The target was thioredoxin from Haloplanus.

Target sequence: MTVRLLDFYADWCGPCDAQEPILEELVADYGNVEFEKIDVEQDQDTANAYQVQSLPTVVVENDDGVVEQFVGVTQRPAIEDALERAGV

Starting minibinder: GYEVEVKLPKDVDVNVLADIAEEKVRELYGDKYKKSLFPAYDEDPENGLVVYEFMFFLKNKPKNIDDAVRATVTYKPDKDSWLFEFEFANENR

This is the structural model for those sequences.
Amino acid sequence: MTVRLLDFYADWCGPCDAQEPILEELVADYGNVEFEKIDVEQDQDTANAYQVQSLPTVVVENDDGVVEQFVGVTQRPAIEDALERAGV
Amino acid sequence: GYEVEVKLPKDVDVNVLADIAEEKVRELYGDKYKKSLFPAYDEDPENGLVVYEFMFFLKNKPKNIDDAVRATVTYKPDKDSWLFEFEFANENR
């Protein structure tokens, strides 16, 4: 089971700066999570495909699809729960 | 910068907030800005904080925060209203 963690952000987005270190620390603790940062100003097609509406947006997904989508700065416990449900 | 407060409920459609911000930017700064596709969003449920940031970049130029306008739109629970604050994005940075 491939587990992915997607971070949708923009450089001007202050809350996005708060979200990034939370995700990086979390991914460092899991050896099997594929972490991807998506700059919505450079890749609007991917943002639209995931139906992103505001920033930051964090997506946890696996081979079966999206497990959970978080809007706004999301703390580690909620993301970690979603990663565990995704099969880490 | 410029401020305006609008009586709207906490669960107002964010597109209504975006439309108001866009109209005010046009009034204050001229019809030369385009709103970014996505707002920034922040909340703190413990303190009742809900904030949107809408960025407005000059049309027909590469996006550059140094010449952008920022609309900060904050929910005020004591008044059941939204406070719109407008400034050049490079001010107070």

Every structure here was predicted, and every effect on binding was computed from those models rather than measured.

The first step put aspartate in place of Ser36, a binder loop residue that only grazed the target's Trp12 and Glu41. The swap left a weaker predicted binder, so the starting sequence remained the working design. Asp36 set a negative charge beside the target's Glu41, and the binder's Leu37, Phe38 and Ala40 each lost some packing. Repulsion between the carboxylates probably unsettled this stretch.

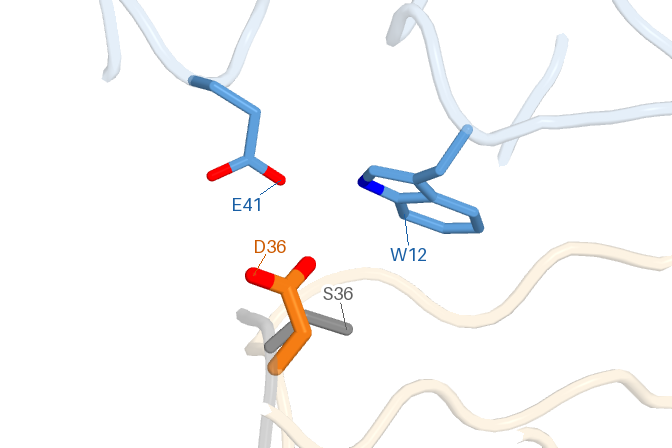
Aspartate in place of Ser36, with the old side chain gray, the new one orange, and the target's Trp12 and Glu41 blue. These views use one predicted model apiece and draw its polar contacts as dashes; some don't hold up in repeat predictions, and the text doesn't count them.

Next came phenylalanine in place of Tyr41, on the binder's third strand. The tyrosine had packed against the target's Gly72 and shared a backbone hydrogen bond with its Leu55. With this edit applied, predicted binding went up, and the variant became the working design. Phe41 kept the backbone bond but gave up Gly72, while the binder's Ser36 gained a hydrogen bond to the target's Glu41. The site may have had little use for a hydroxyl, which is costly to pull out of water.

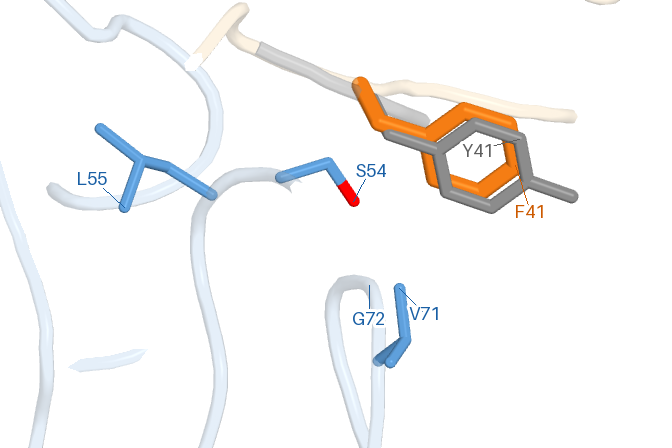
Phenylalanine in place of Tyr41, with the target's Ser54, Leu55, Val71 and Gly72.

The third step tried aspartate in place of Lys63, a binder loop residue that met the target's Glu41 through packing, a salt bridge and a hydrogen bond to its backbone. The predicted consequence was worse binding, and the lysine stayed. Asp63 faced Glu41 with a like charge, and the hydrogen bond from the binder's Ser36 vanished. The edit had most likely turned attraction into repulsion.

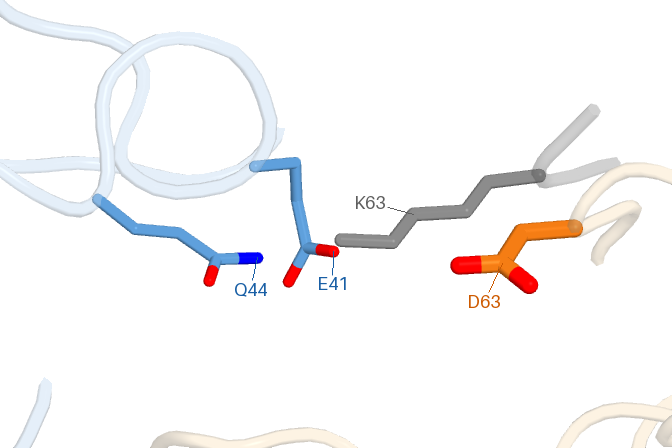
Aspartate in place of Lys63, with the target's Glu41 and Gln44.

Serine in place of Pro39 altered a third-strand residue that rested against the target's Ser54 and bonded backbone to backbone with its Leu55. This binder was predicted to underperform the working design and was set aside. Ser39 added a backbone hydrogen bond with the target's Gln53 but no longer packed against Ser54. Nearby, the binder's Phe38 reached the target's Trp12, Ala40 traded Trp12 for Pro15, and Leu37 left Gln44. The gains apparently did not repay the lost packing or proline's rigidity.

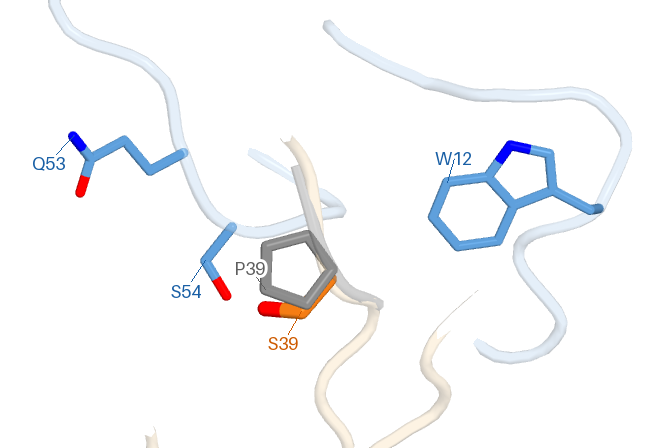
Serine in place of Pro39, with the target's Trp12, Gln53 and Ser54.

Threonine in place of Pro39 started from the same contacts with the target's Ser54 and Leu55. Swapping it in made a stronger predicted binder, and it was carried forward. Like serine, Thr39 paired with the backbone of Gln53 and Leu55. The binder's Phe38 gained the target's Trp12 and took over Gln44 from Leu37, and the binder's Glu53 bonded to the backbone of the target's Gly14. Threonine's branched side chain favors an extended strand, which may explain why it fared differently from the more flexible serine.

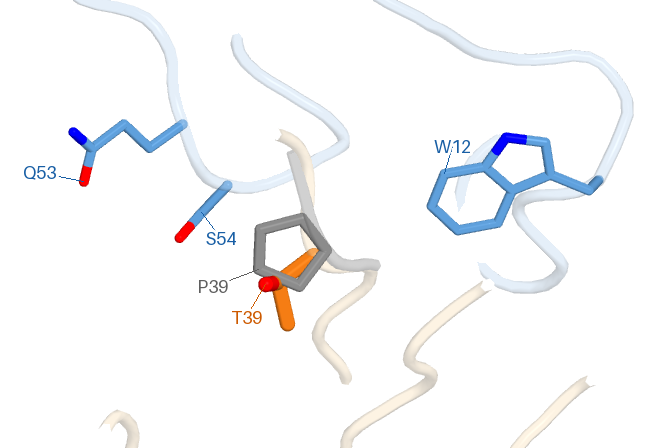
Threonine in place of Pro39, with the target's Trp12, Gln53 and Ser54.

The sixth step put glycine in place of Ala40, a third-strand residue nestled against the target's Trp12, Cys13 and Pro15. Once the edit was applied, predicted binding fell steeply, and alanine was retained. Gly40 held no lasting contact with the target. Removing the methyl group probably both emptied a small hydrophobic niche and loosened the strand, at least in this version of the binder.

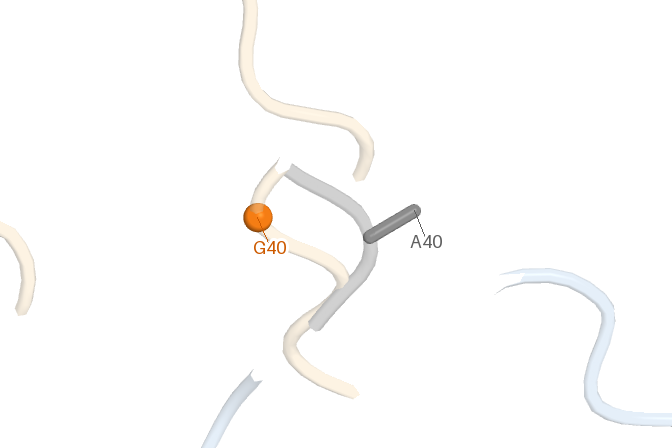
Glycine in place of Ala40, with the old binder laid onto the new pose.

Valine in place of Ala89 concerned a binder loop position with no stable hold on the target. Here modelled binding worsened, and the edit was dropped. Val89 found no steady partner either, while the binder's Lys63 exchanged its salt bridge with the target's Glu41 for a hydrogen bond to that residue's backbone. These contacts did not clearly explain the loss.

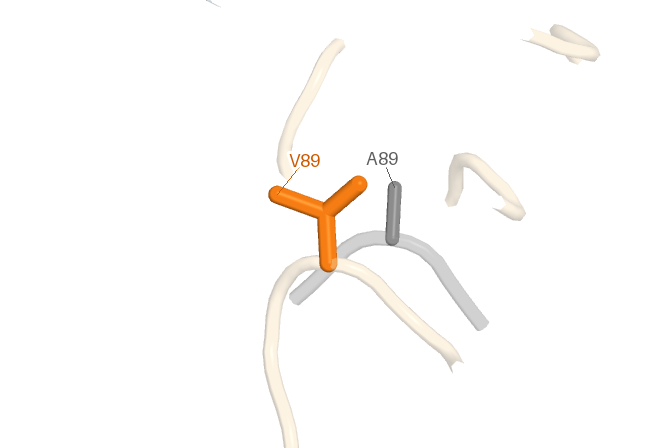
Valine in place of Ala89 on the binder.

The eighth step introduced proline in place of Lys63, which still lay against the target's Glu41 and formed a salt bridge with it. This binder fell far short of the working design in predicted binding and was discarded. It could not be placed on the target reliably, so its contacts could not be read. Proline removes the positive charge and constrains the backbone, and either could have disrupted the loop's fit.

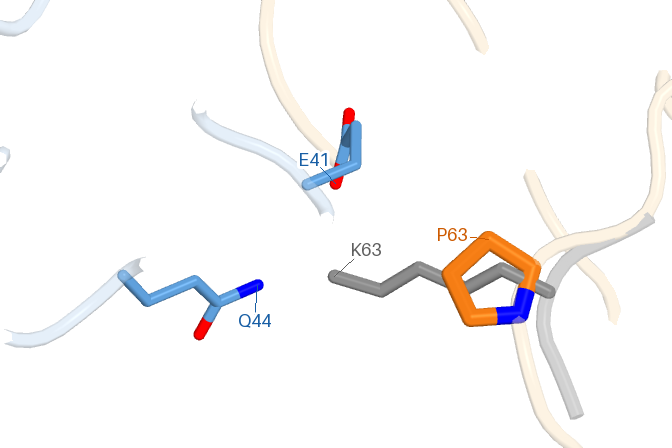
Proline in place of Lys63, laid onto the earlier design's pose, with the target's Glu41 and Gln44.

Proline in place of Leu37 followed, at a binder loop position that only brushed the target's Gln44 and Gln53. The swap left an about equally good predicted binder, and the working design was unchanged. Pro37 brushed the same residues, and the binder's Lys63 shifted from a salt bridge with the target's Glu41 to a bond with its backbone. The leucine side chain seemed to contribute little, and the loop evidently had room for a ring.

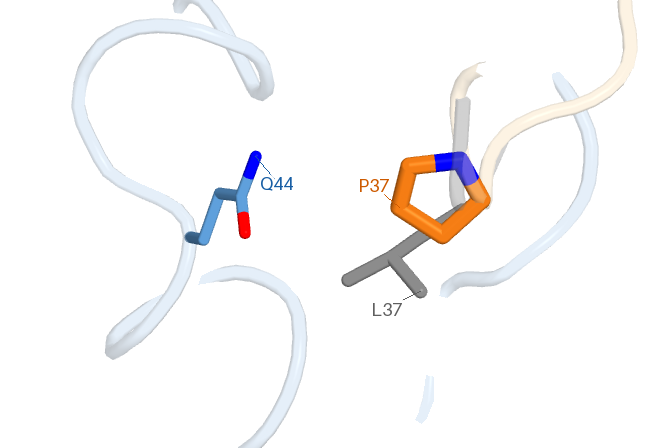
Proline in place of Leu37, with the target's Gln44.

The tenth step combined tryptophan in place of Phe38 with valine in place of Met55. From its loop, Phe38 had filled a pocket lined by the target's Trp12, Val40, Gln44, Ala47, Val52, Gln53 and Leu55, while Met55, on the fourth strand, leaned on Trp12. With both applied, predicted binding went down sharply, and neither was kept. No trustworthy arrangement of the complex emerged. Tryptophan may have been too large for the pocket, but the effects of the edits could not be separated.

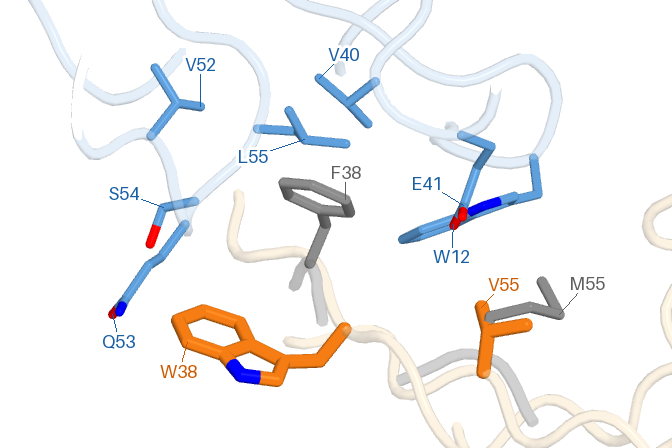
Tryptophan in place of Phe38 and valine in place of Met55, laid onto the earlier design's pose, with the target's Trp12, Val40, Val52 and Leu55 among the residues drawn.

Another pairing joined proline in place of Leu37 with alanine in place of Met55. The leucine had skimmed the target's Gln44 and Gln53, and the methionine had pressed on its Trp12. The computed result was improved binding, and both edits entered the working design. Pro37 stayed peripheral and Ala55 still touched Trp12, while the binder's Phe57 gained packing on that tryptophan and its Arg70 bonded to the tryptophan's backbone. Since proline alone had been neutral, alanine was the likelier cause, by itself or together with proline. A smaller side chain perhaps let the sheet settle closer around Trp12.

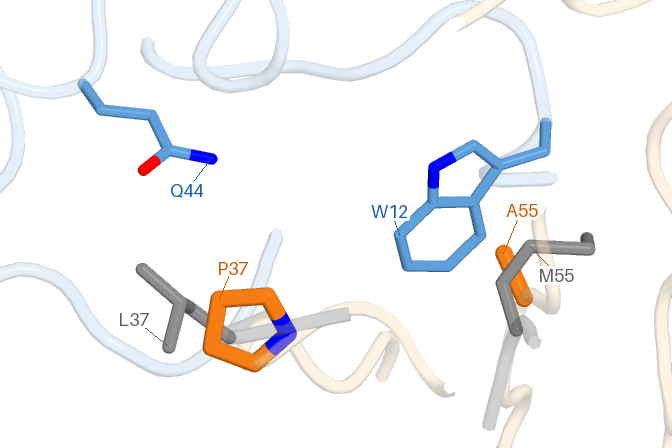
Proline in place of Leu37 and alanine in place of Met55, with the target's Trp12 and Gln44.

The twelfth step brought together glycine in place of Ala40 and valine in place of Ala89. Ala40 sat against the target's Trp12, Cys13 and Pro15, and Ala89 by now just reached Trp12. This binder roughly matched the working design in predicted binding and was not adopted. Gly40 made only faint contacts, Val89 packed against Trp12, and the binder's Lys63 lost its packing on the target's Glu41. Each edit had been harmful alone in an earlier design. The valine's new contact may have offset the missing methyl group, or the intervening edits may have made the interface more forgiving.

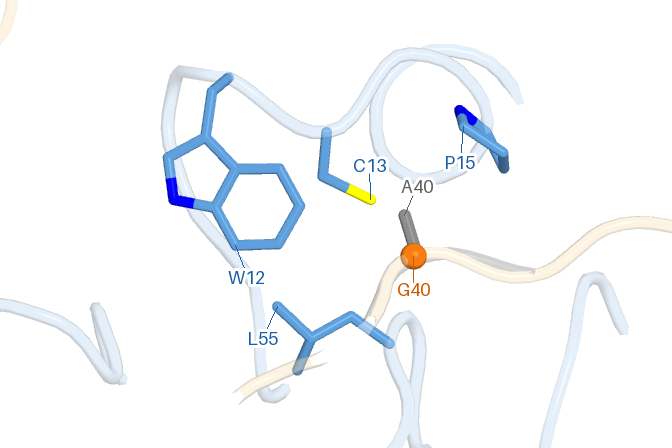
Glycine in place of Ala40, with the target's Trp12, Cys13, Pro15 and Leu55.

Valine in place of Ile65 shortened a binder loop residue that lay on the target's Asp11 and Trp12. Swapping it in gave a binder of about equal predicted strength, so isoleucine stayed. Val65 reached the same partners, suggesting that isoleucine's extra carbon was dispensable.

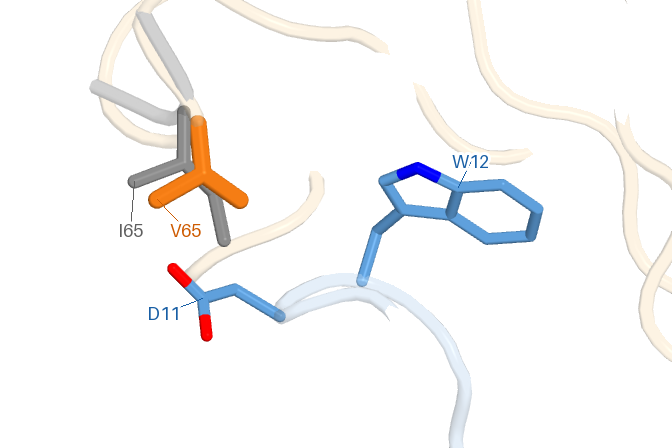
Valine in place of Ile65, with the target's Asp11 and Trp12.

The fourteenth step put lysine in place of Arg26, which sat on the binder's first helix without any persistent target contact. When this was applied, predicted binding stayed flat, and the edit was not kept. Lys26 did not engage the target either, and preserving a charge outside the interface presumably changed little.

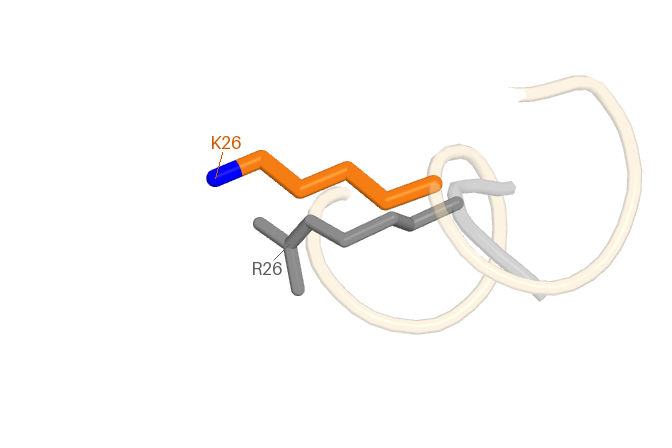
Lysine in place of Arg26 on the binder.

On the same helix, asparagine in place of Asp19 removed a charge from another residue with no regular partner on the target. Modelled binding held, and the working design stood. Asn19 also stayed out of contact, so the charge was probably too remote to matter.

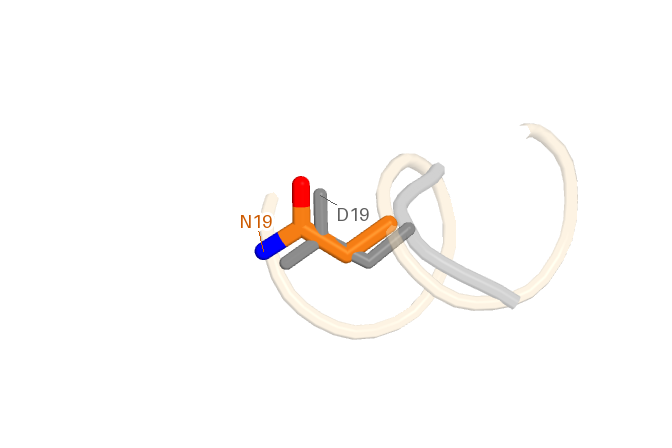
Asparagine in place of Asp19 on the binder.

Leucine in place of Phe38 returned to the target pocket formed by Trp12, Val40, Gln44, Ala47, Val52, Gln53 and Leu55. The leucine-bearing binder underperformed the working design in the predictions, and phenylalanine remained. Leu38 kept most of those neighbors but no longer reached Gln44 or Ala47 on the target's helix. Hydrophobicity alone seemed insufficient, as spanning the pocket likely took the longer, flat ring.

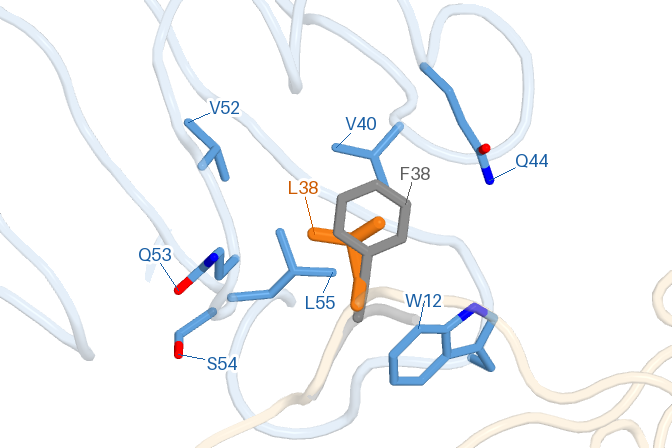
Leucine in place of Phe38, with the target's Trp12, Val40, Gln44, Val52, Gln53, Ser54 and Leu55.

The seventeenth step tried leucine in place of Glu53, the binder's fourth-strand residue that hydrogen-bonded to the backbone of the target's Gly14. The swap left predicted affinity about the same and was not carried forward. Leu53 packed against the target's Trp12 and Pro15 instead. The binder's Ala40 also gained the target's Leu55, and its Phe41 gained Ser54 and Val71. The added packing may simply have balanced the lost hydrogen bond.

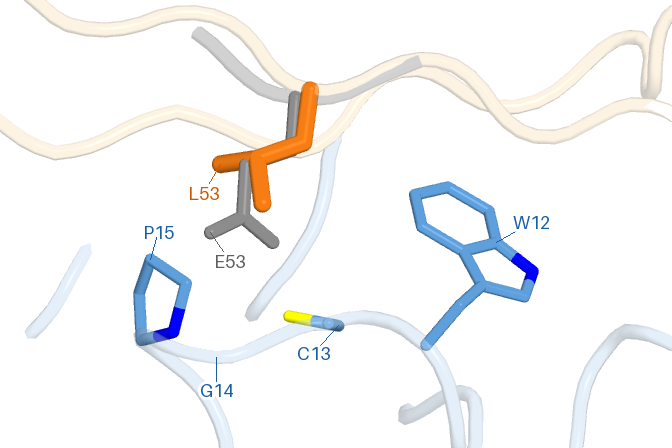
Leucine in place of Glu53, with the target's Trp12, Cys13, Gly14 and Pro15.

The eighteenth step paired glutamate in place of Val4 with valine in place of Ile65. Val4, on the binder's first strand, had no settled target contact, whereas Ile65 rested on the target's Asp11 and Trp12. With both applied, computed binding stayed level, and neither was adopted. Glu4 remained unengaged and Val65 preserved the packing, which probably left the interface much as it had been.

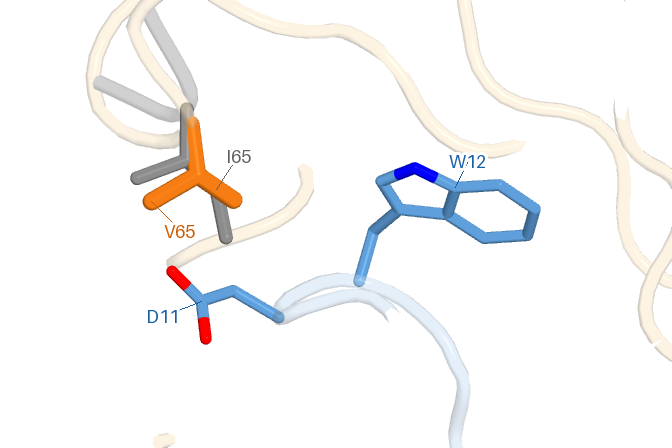
Valine in place of Ile65, shown with the target's Asp11 and Trp12.

The best design overall came from the eleventh step and was predicted to bind far better than the start, with a confidently modelled interface. It carried proline in place of Leu37, threonine in place of Pro39, phenylalanine in place of Tyr41 and alanine in place of Met55.

Final sequence: GYEVEVKLPKDVDVNVLADIAEEKVRELYGDKYKKSPFTAFDEDPENGLVVYEFAFFLKNKPKNIDDAVRATVTYKPDKDSWLFEFEFANENR

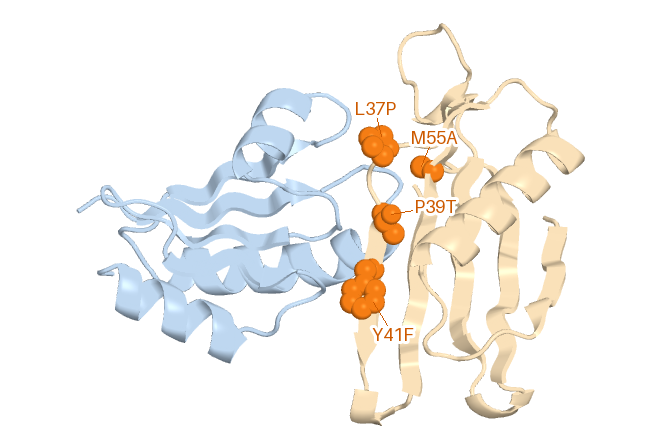
The whole final complex, with the target pale blue, the binder pale orange, and the side chains that differ from the start as orange spheres.

Taken together, the predictions favored a binder that paired a strand with the backbone of the target's Gln53 and Leu55 and filled the adjacent pocket with Phe38. Along that strand they preferred threonine to proline or serine at position 39, and phenylalanine to tyrosine at 41. Alanine at 40 was the safer fit against the target's Trp12, Cys13 and Pro15.

They also favored close hydrophobic company for the target's Trp12, supplied by the binder's Phe38, Ala40, a small Ala55, Phe57 and either isoleucine or valine at 65, with Arg70 bonding to the tryptophan's backbone. Beside the target's Glu41, they favored a neutral hydrogen-bonding serine at binder position 36 and a positive lysine at 63. Binder position 53 accepted glutamate or leucine, and the edits tried at 4, 19 and 26 made little difference.

The choices to avoid, by these predictions, were a negative charge near the target's Glu41, proline at binder position 63, serine at 39 and leucine at 38, along with tryptophan at 38 combined with valine at 55. Glycine at 40 and valine at 89 were risky, being tolerated only when tried together in a later design.